# Antibody substitutions against a Ty3 transposon capsid-like protein

The target is a Ty3 transposon capsid-like protein domain-containing protein from Tanacetum cinerariifolium.

Target sequence (possibly a single domain): MKQLMTAEFCLVEEIQRMEYELCNLKVREYNIVAYTQRFNELALMCPRMVEPEKVKVDAYIQGLTENIKGEVNSSKPANLNEAMRMAHKLMEKKSQARD

Starting antibody Fv, with heavy (H:) and light (L:) chains each numbered sequentially: VH: QVQLQQWGAGLLKPSETLSLTCAVYGGLDEDDKYSWIRQPPGKGLEWIGEIEYDGSTNYNPSLKSRVTISVDTSKNQFSLKLSSVTAADTAVYYCARAEFEDRVYLMDNWGQGTLVTVSS VL: DVVMTQSPLSLPVTPGEPASISCRSSQSSVKYNWPNFIDWYLQKPGQSPQLLIYLISNRASGVPDRFSGSGSGTDFTLKISRVEAEDVGVYYCMQFWLHSYTFGQGTKVEIK

Here is the predicted structure of the unmutated complex.
């Protein structure tokens, strides 16, 4: 009884923290690769937060830096792969300009 | 343990720029967020915006056009500028630190507050 | 966008009795099926706000266990099981959503 209740409580808390993390997720230090990887991991663990595909795309765009967010959003990507491709392309261009 | 101390001019005329600074004793943390919040006299709290160690910001959409938050990592300070002030900007302004702990941000350290009055 | 509505706005209490404060999030946007994450703050007279509860139900360090938070969806509650004199002040809920924070209007708790 106690161990089963403890296990269920830990799972609920872990899911809640993943949901919180997804809400807070953003690109840091031009590291779009890490952002995209973590976004996809959290989306798998929290599928209801990213359904339907349009919501997933919008959520991904919201975590991008302001210098590319508008352009990615304006391209009206049809799915997450399109949003990711555009975001990575633009971020790589911005990173090279700073180097 | 971490203590925030804030300062800046407390009396402004309309159209001037509000400028406040917050020092973080114990130093800025690369994982934490640093916020400005205001409270008009006798009213509730309003979040203005936040900044991280790397300079990335998020602003309250209602204030975004007038707000600039900056960080000086060499002095362990972050600052607020609010342009084109009016009497509606009269408030106590707080700086705060949201400590990143166990994957959650905890806004558990607040400065002492600075009353800024915008006269006519 | 999101509006946080607290009730009651004023809550006179007798020491030793329970108190309950509600916070409701507006759902003006139907784009997202995201949970609402609520923190609770207390601002004692003449002081800066202090964190009480984070992530709906977790007590911040040093917060007595007479404080508890609960809720889901758009409705959230802060409970004080036995009010003490040092619990007077204004209580605020705060919601984090899309990299922005929104405070409720506050609930003033005072000894009657």
């Amino acid at each position: 009884m106690k161990q089963l209740m403890t296990a269920e409580f830990c799972l609920v808390e872990e899911i809640q923290r993943m949901e919180y993390e997804l809400c807070n997720l953003k690109v840091r230090e031009y590291n779009i690769v890490a952002y995209t990887q973590r976004f996809n991991e959290l989306a798998l663990m929290c599928p209801r937060m990213v359904e339907p595909e349009k919501v997933k795309v919008d959520a991904y765009i919201q975590g991008l830096t302001e210098n590319i967010k508008g352009e990615v959003n304006s391209s009206k990507p049809a799915n997450l792969n399109e949003a990711m491709r555009m975001a990575h392309k633009l971020m790589e261009k911005k990173s090279q300009a700073r180097d | 343990q971490v203590q925030l101390q804030q300062w800046g001019a407390g009396l402004l005329k309309p159209s001037e720029t509000l400028s406040l600074t917050c020092a973080v004793y114990g130093g800025l943390d690369e994982d934490d967020k640093y916020s400005w919040i205001r409270q008009p006299p006798g009213k509730g709290l309003e979040w203005i915006g936040e900044i991280e160690y790397d300079g990335s910001t998020n602003y309250n959409p209602s204030l975004k056009s007038r707000v600039t938050i900056s960080v000086d990592t060499s002095k362990n300070q972050f600052s607020l500028k609010l342009s084109s002030v009016t009497a509606a900007d009269t408030a106590v302004y707080y700086c705060a630190r949201a400590e990143f702990e166990d994957r959650v941000y905890l806004m558990d350290n607040w400065g002492q507050g600075t009353l800024v009055t915008v006269s006519s | 966008d999101v509006v946080m509505t607290q009730s009651p706005l004023s809550l006179p209490v007798t020491p030793g009795e329970p108190a309950s404060i509600s916070c409701r999030s507006s759902q003006s946007s139907v784009k997202y099926n995201w949970p609402n994450f609520i923190d609770w703050y207390l601002q004692k007279p003449g002081q800066s706000p202090q964190l009480l509860i984070y992530l709906i139900s977790n007590r911040a360090s040093g917060v007595p266990d007479r404080f508890s938070g609960s809720g889901s969806g758009t409705d959230f509650t802060l409970k004080i099981s036995r009010v003490e004199a040092e619990d007077v002040g204004v209580y605020y809920c705060m919601q984090f959503w899309l990299h922005s924070y929104t405070f409720g209007q506050g609930t003033k708790v005072e000894i009657k």

All structures and outcomes here are computed, so each verdict reflects a prediction and not an assay.

## CDR-L1 and CDR-H3

Phenylalanine in place of L:Tyr32, in CDR-L1, leaves predicted binding about level with the baseline, the best design so far. The tyrosine rests on target Val55, whereas the phenylalanine lies against Asp58, Ala59 and Gln62. The hydroxyl appears dispensable, and the starting design remains the baseline.

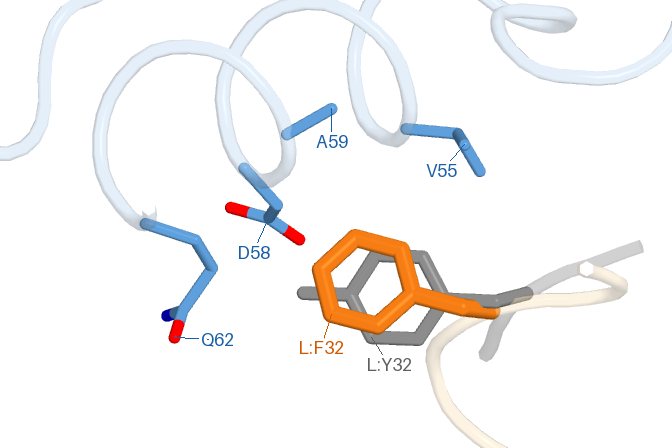
Phenylalanine in place of L:Tyr32 near target Val55, Asp58, Ala59 and Gln62, with the old side chain gray, the new one orange and target residues blue. These views use one predicted model apiece and draw its polar contacts as dashes; only those that persist from model to model count as bonds in the text.

A variant with tyrosine in place of H:Arg103 (CDR-H3) and glutamate in place of L:Lys31 (CDR-L1) is predicted to weaken binding. The arginine forms a salt bridge with target Glu14 and packs against Arg17, though it lies near the like-charged Arg38. Tyrosine only grazes Tyr20 and Glu21, while either residue at L:31 merely brushes Val55. The H:Asp102 salt bridge to Arg17 and the H:Ser56 hydrogen bond to Lys26 also disappear. Lost charge pairing is a plausible cause, but neither substitution is tested alone.

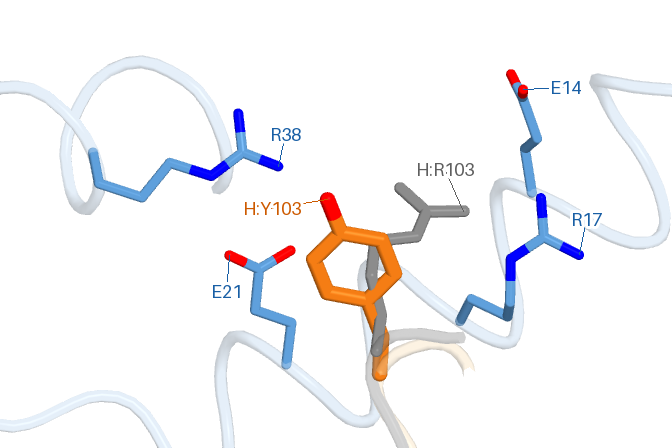
Tyrosine in place of H:Arg103, with target Glu14, Arg17, Glu21 and Arg38.

With leucine in place of H:Arg103 and aspartate in place of H:Tyr105, predicted binding is far weaker. The complex cannot be modelled with confidence, so the new contacts are unknown. Leucine cannot pair with target Glu14, and aspartate lacks the ring that lies against Tyr20 and Asn24. Either loss could contribute, and both original residues stay.

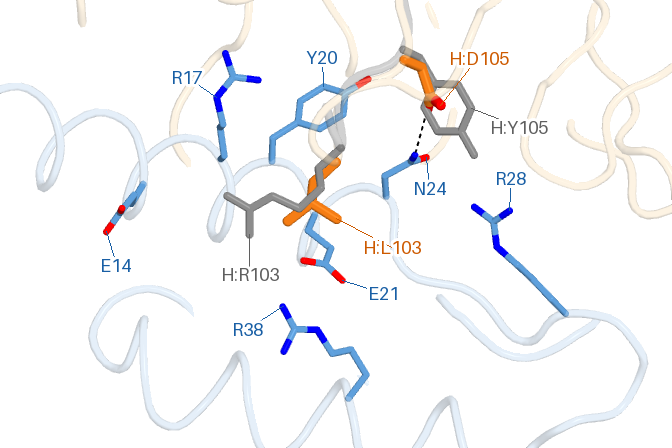
Leucine in place of H:Arg103 and aspartate in place of H:Tyr105, with target residues including Glu14, Arg17, Tyr20 and Asn24.

## The light chain around target Gln16 to Cys23

Arginine in place of the framework residue L:Tyr54 is predicted to impair binding. The tyrosine lightly touches target Arg17, and the arginine finds no stable partner. A positive charge may be unwelcome so close to Arg17.

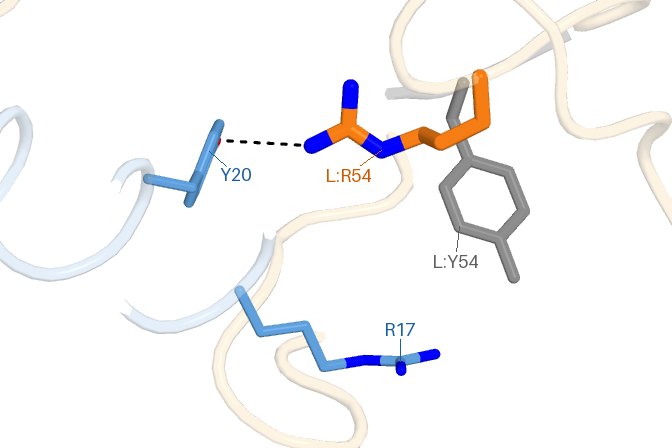
Arginine in place of L:Tyr54, with target Arg17 and Tyr20.

Combining glutamine in place of L:Lys31 with leucine in place of L:Phe37 is expected to give a weaker binder. Position L:31 stays at the margin of target Val55. At L:37, in CDR-L1, the ring covers Glu19, Tyr20 and Cys23, but leucine reaches only Tyr20. The reduced packing is the likelier cause, although the pair does not isolate it.

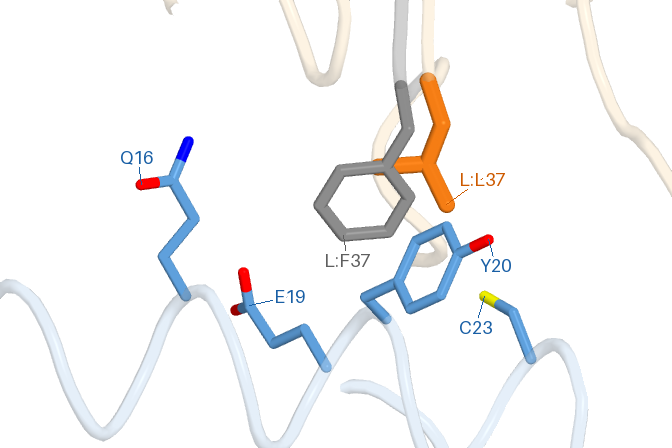
Leucine in place of L:Phe37, with target Gln16, Glu19, Tyr20 and Cys23.

Leucine in place of L:Ile56, in CDR-L2, is predicted to strengthen binding, and this variant becomes the baseline. Local contacts do not explain the gain: isoleucine hardly touches target Gln16, and leucine has no consistent contact. Elsewhere, H:Asp54 gains a salt bridge to Arg28, L:Asn33 meets Arg48 and L:Phe96 meets Tyr20, while L:Trp34 loses its hold on Cys23 and Met49. The effect may be indirect.

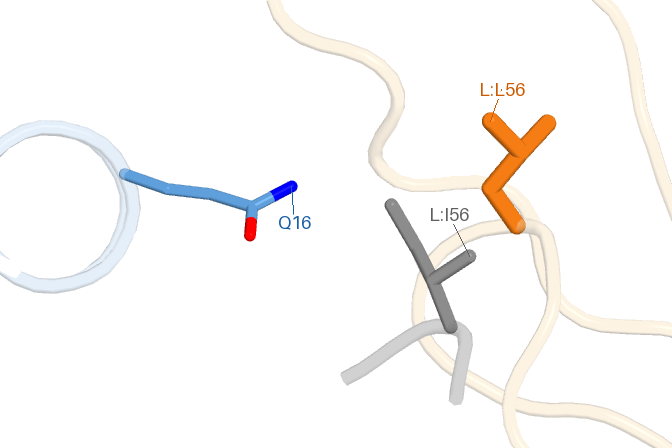
Leucine in place of L:Ile56, with target Gln16.

Predicted binding is weaker with valine in place of L:Phe37. Like leucine, valine keeps target Tyr20 but gives up Glu19 and Cys23. L:Pro35 picks up Cys23 as L:Leu98 loses it. This single substitution suggests that a smaller aliphatic side chain cannot cover the helix as the ring does.

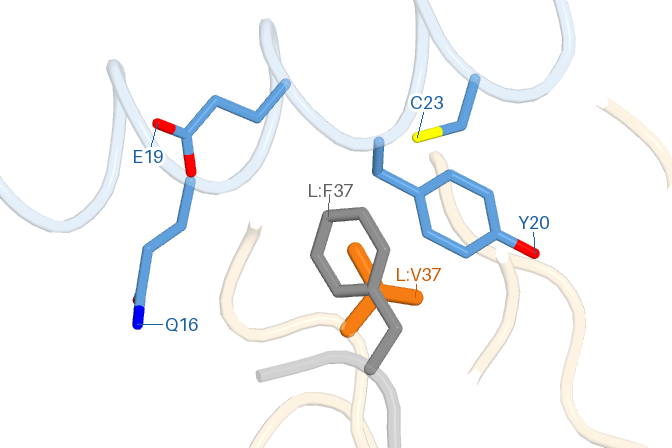
Valine in place of L:Phe37, with target Gln16, Glu19, Tyr20 and Cys23.

## The target's Lys26 loop and nearby helices

Tyrosine in place of H:Ser56, in CDR-H2, makes little difference to predicted binding. The serine's hydrogen bond to target Lys26 gives way to packing against Lys26 and Thr65. The exchange seems roughly even, and the baseline keeps serine.

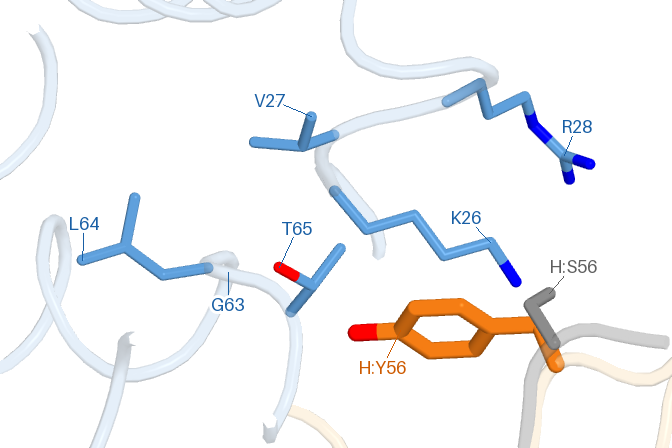
Tyrosine in place of H:Ser56, with target residues including Lys26, Arg28 and Thr65.

The variant with isoleucine in place of L:Tyr32 is expected to be a weaker binder. In this baseline the tyrosine lies on target Glu51 and Pro52, but isoleucine makes no lasting contact. L:Leu98 also leaves Ala59, and L:His99 loses a backbone hydrogen bond to Cys23. Since phenylalanine is tolerated here, the position seems to need the reach of an aromatic ring.

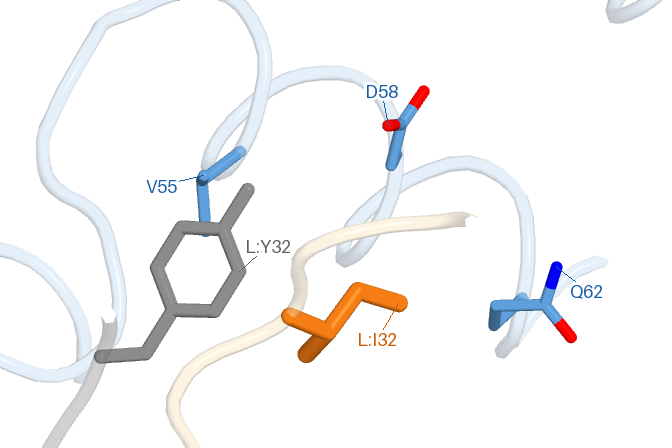
Isoleucine in place of L:Tyr32, with target Val55, Asp58 and Gln62 and the old binder overlaid on the new pose.

Together, aspartate in place of H:Lys33 (CDR-H1) and leucine in place of L:Phe96 (CDR-L3) are predicted to improve binding, and both enter the baseline. The lysine hydrogen-bonds to target Asn24, whereas the aspartate forms salt bridges with Lys26 and Arg28, a natural match for this basic loop. Leucine retains the phenylalanine's contact with Asn24 but not those with Tyr20 and Cys23.

The pose also shifts. H:Asp31 gains a backbone hydrogen bond to Arg28, and H:Glu30 moves against the like-charged Glu29. Salt bridges from H:Asp54 to Arg28 and from H:Lys64 to Glu66 are lost, as is the packing of L:Asn33 on Arg48. This variant alone cannot divide the credit between the substitutions.

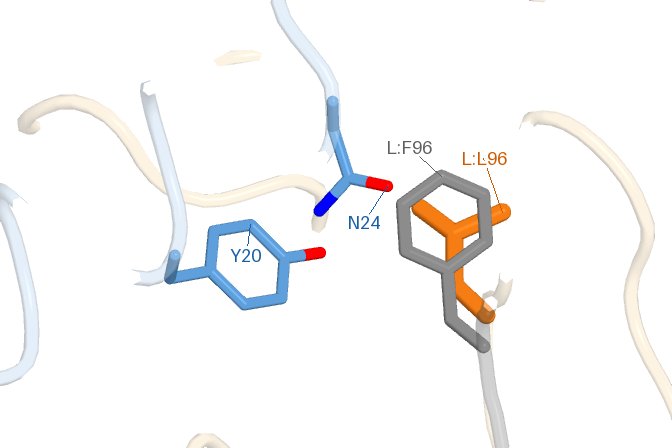
Leucine in place of L:Phe96, with target Tyr20 and Asn24 and the old binder overlaid on the new pose.

## Light-chain loops and CDR-H3 along the target helices

Tyrosine in place of L:Asn33, in CDR-L1, is predicted to weaken binding sharply. The asparagine only skims target Arg48, and the tyrosine packs against both Arg48 and Met49. Across the interface, however, H:Asp54 loses its backbone hydrogen bond to Glu29 and its packing on Glu29 and Tyr30. The added bulk may tilt the antibody away from that loop.

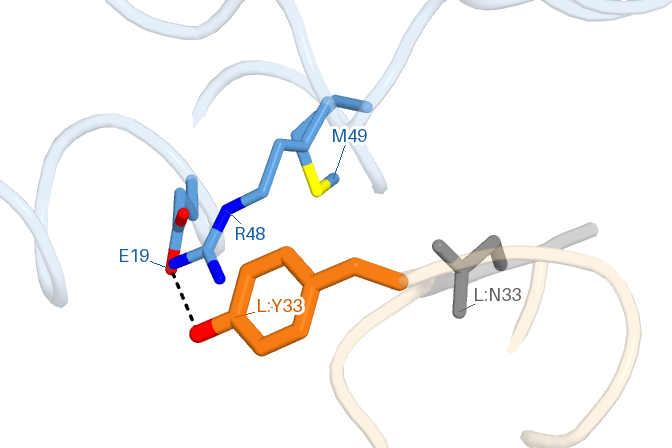
Tyrosine in place of L:Asn33, with target Glu19, Arg48 and Met49.

Predicted binding is essentially unchanged with tyrosine in place of L:Asn58, in CDR-L2. The asparagine sits at the fringe of target Glu13 and Arg17. Tyrosine settles against Glu13, while H:Asp54 loses contact with Tyr30. The substitution is not carried forward.

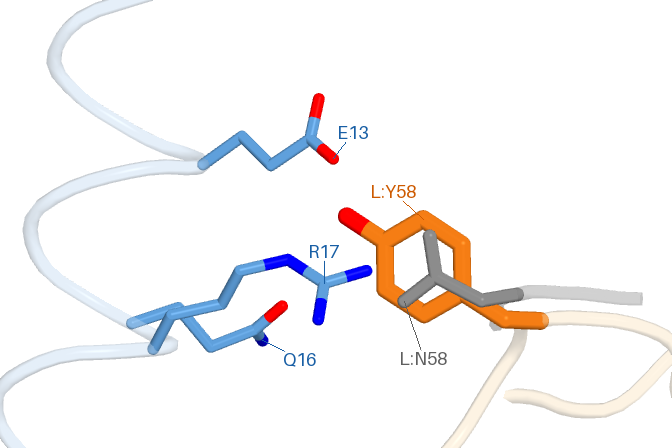
Tyrosine in place of L:Asn58, with target Glu13, Gln16 and Arg17.

Restoring phenylalanine in place of L:Leu96 is predicted to impair binding. The ring adds target Tyr20 to the existing Asn24 contact, but H:Tyr105 no longer packs on Asn24, perhaps because it is crowded out. Leucine is therefore favored in its own right, at least when H:Asp33 is present.

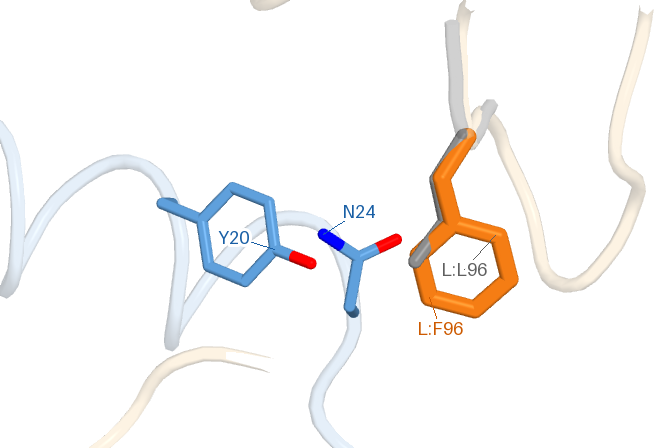
Phenylalanine in place of L:Leu96, with target Tyr20 and Asn24.

Glutamate in place of H:Asp102 plus asparagine in place of H:Tyr105 gives weaker predicted binding. Glutamate preserves the salt bridge and backbone hydrogen bond to target Arg17. The tyrosine spans Tyr20, Asn24 and Arg28, with hydrogen bonds to Tyr20 and Arg28, while asparagine retains only packing on Tyr20. A new salt bridge from H:Arg103 to Glu21 does not compensate. The contacts point to the missing ring, though the substitutions are not separated.

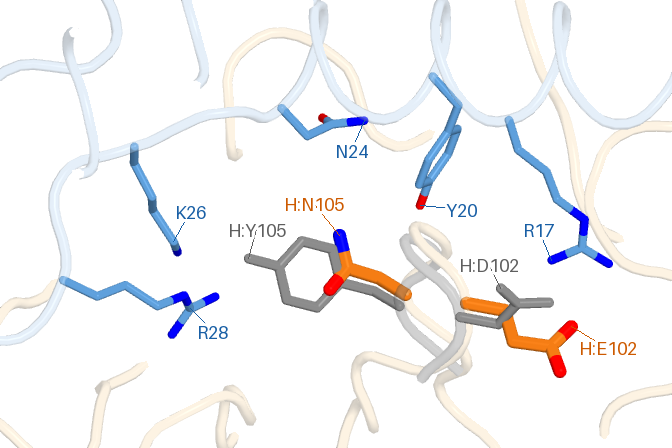
Asparagine in place of H:Tyr105 and glutamate in place of H:Asp102, with target Arg17, Tyr20, Asn24, Lys26 and Arg28.

A variant carrying glutamine in place of L:Leu56 and serine in place of L:Leu96 is expected to be a weaker binder. Either residue at L:56 just grazes target Gln16. Serine gives up the leucine's packing on Asn24 and scarcely reaches Tyr20. Elsewhere, L:Phe37 trades Gln16 for Cys23, H:Asp54 leaves Tyr30, H:Glu52 packs on Arg28 and L:His99 hydrogen-bonds to Lys26. Serine may be too small to fill its site, but the glutamine could also contribute.

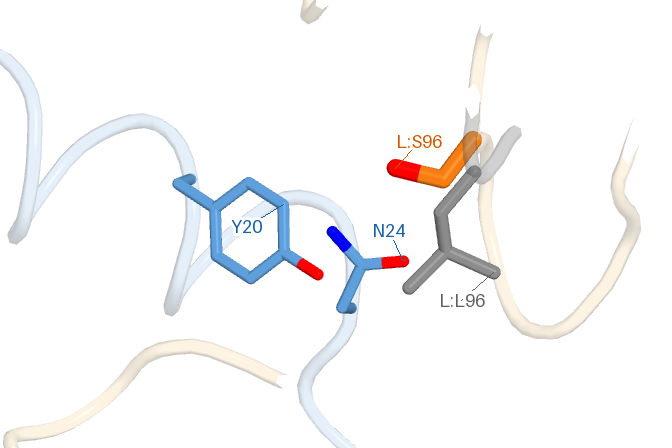
Serine in place of L:Leu96, with target Tyr20 and Asn24.

With glutamine in place of L:Asn58, predicted binding is stronger, and the baseline takes up the substitution. The longer side chain packs on target Glu13, which asparagine hardly reaches. H:Asp102 gains packing on Arg17 as H:Val104 loses it, and L:Leu98 meets Gln62. Tyrosine also reaches Glu13 without benefit, so that contact is not the whole explanation. A flexible polar side chain may fit this charged edge more easily.

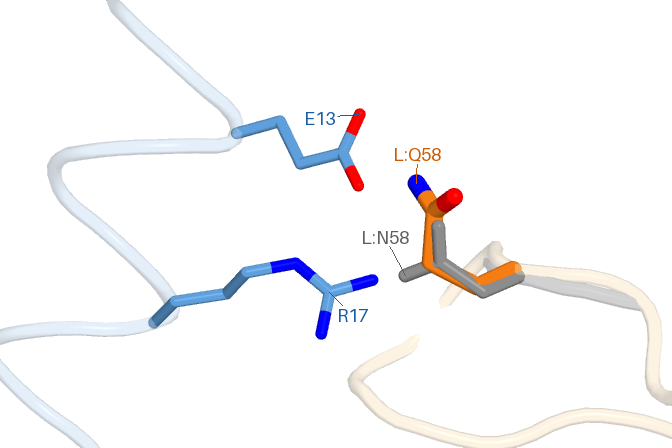
Glutamine in place of L:Asn58, with target Glu13 and Arg17.

Tyrosine in place of L:Pro35, in CDR-L1, makes predicted binding much weaker. Proline nestles against target Glu19 and Met49, while tyrosine keeps only Glu19, and L:Leu55 comes away from Gln16. The proline probably both fits this space and holds the loop in shape.

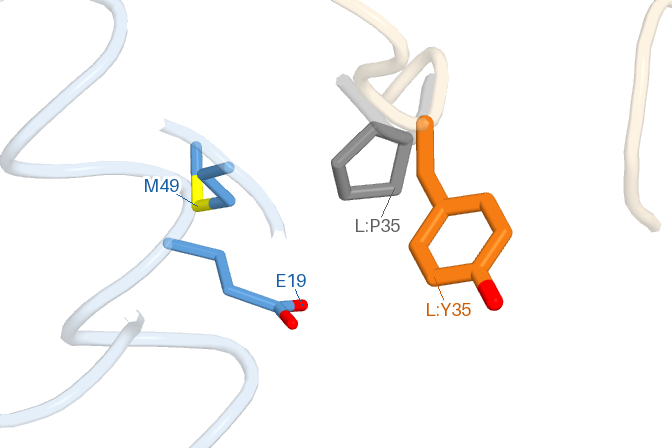
Tyrosine in place of L:Pro35, with target Glu19 and Met49.

## The interface as a whole

The best design carries aspartate in place of H:Lys33, leucine in place of L:Ile56, glutamine in place of L:Asn58 and leucine in place of L:Phe96. Its interface is modelled with confidence, and its predicted binding is far stronger than that of the starting design.

Final sequence: VH: QVQLQQWGAGLLKPSETLSLTCAVYGGLDEDDDYSWIRQPPGKGLEWIGEIEYDGSTNYNPSLKSRVTISVDTSKNQFSLKLSSVTAADTAVYYCARAEFEDRVYLMDNWGQGTLVTVSS VL: DVVMTQSPLSLPVTPGEPASISCRSSQSSVKYNWPNFIDWYLQKPGQSPQLLIYLLSQRASGVPDRFSGSGSGTDFTLKISRVEAEDVGVYYCMQLWLHSYTFGQGTKVEIK

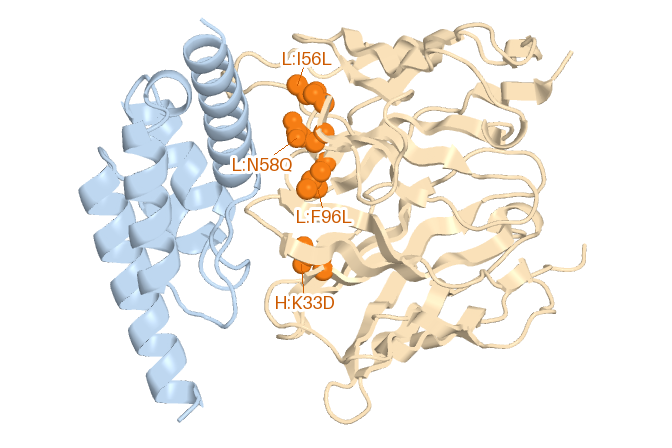
The whole final complex, with the target pale blue, the binder pale orange and side chains that differ from the start shown as orange spheres.

The predictions favor acidic residues facing the target's Lys26 and Arg28, supplied here by H:Asp33, H:Glu50 and H:Glu52. In CDR-H3, they favor keeping the charge pairs of H:Asp102 with Arg17 and H:Arg103 with Glu14, along with the H:Tyr105 ring across Tyr20, Asn24 and Arg28. The evidence for these heavy-chain positions comes from modelled contacts and paired substitutions.

On the light chain, the predictions favor a close fit. That means aromatic rings at L:32, beside target Asp58 and Ala59, and at L:37, over Glu19 and Tyr20, with L:Trp34 and L:Pro35 against Met49. Leucine suits L:96 next to Asn24, glutamine suits L:58 next to Glu13, and leucine is preferred at L:56 for reasons the contacts leave open.

They disfavor tyrosine at L:33 or L:35, arginine at L:54 near target Arg17, and smaller side chains in place of the rings at L:32, L:37 and probably H:105. Extra local packing is not enough in itself: larger rings at L:33 and L:96 touch more of the target, yet cost heavy-chain contacts and weaken predicted binding.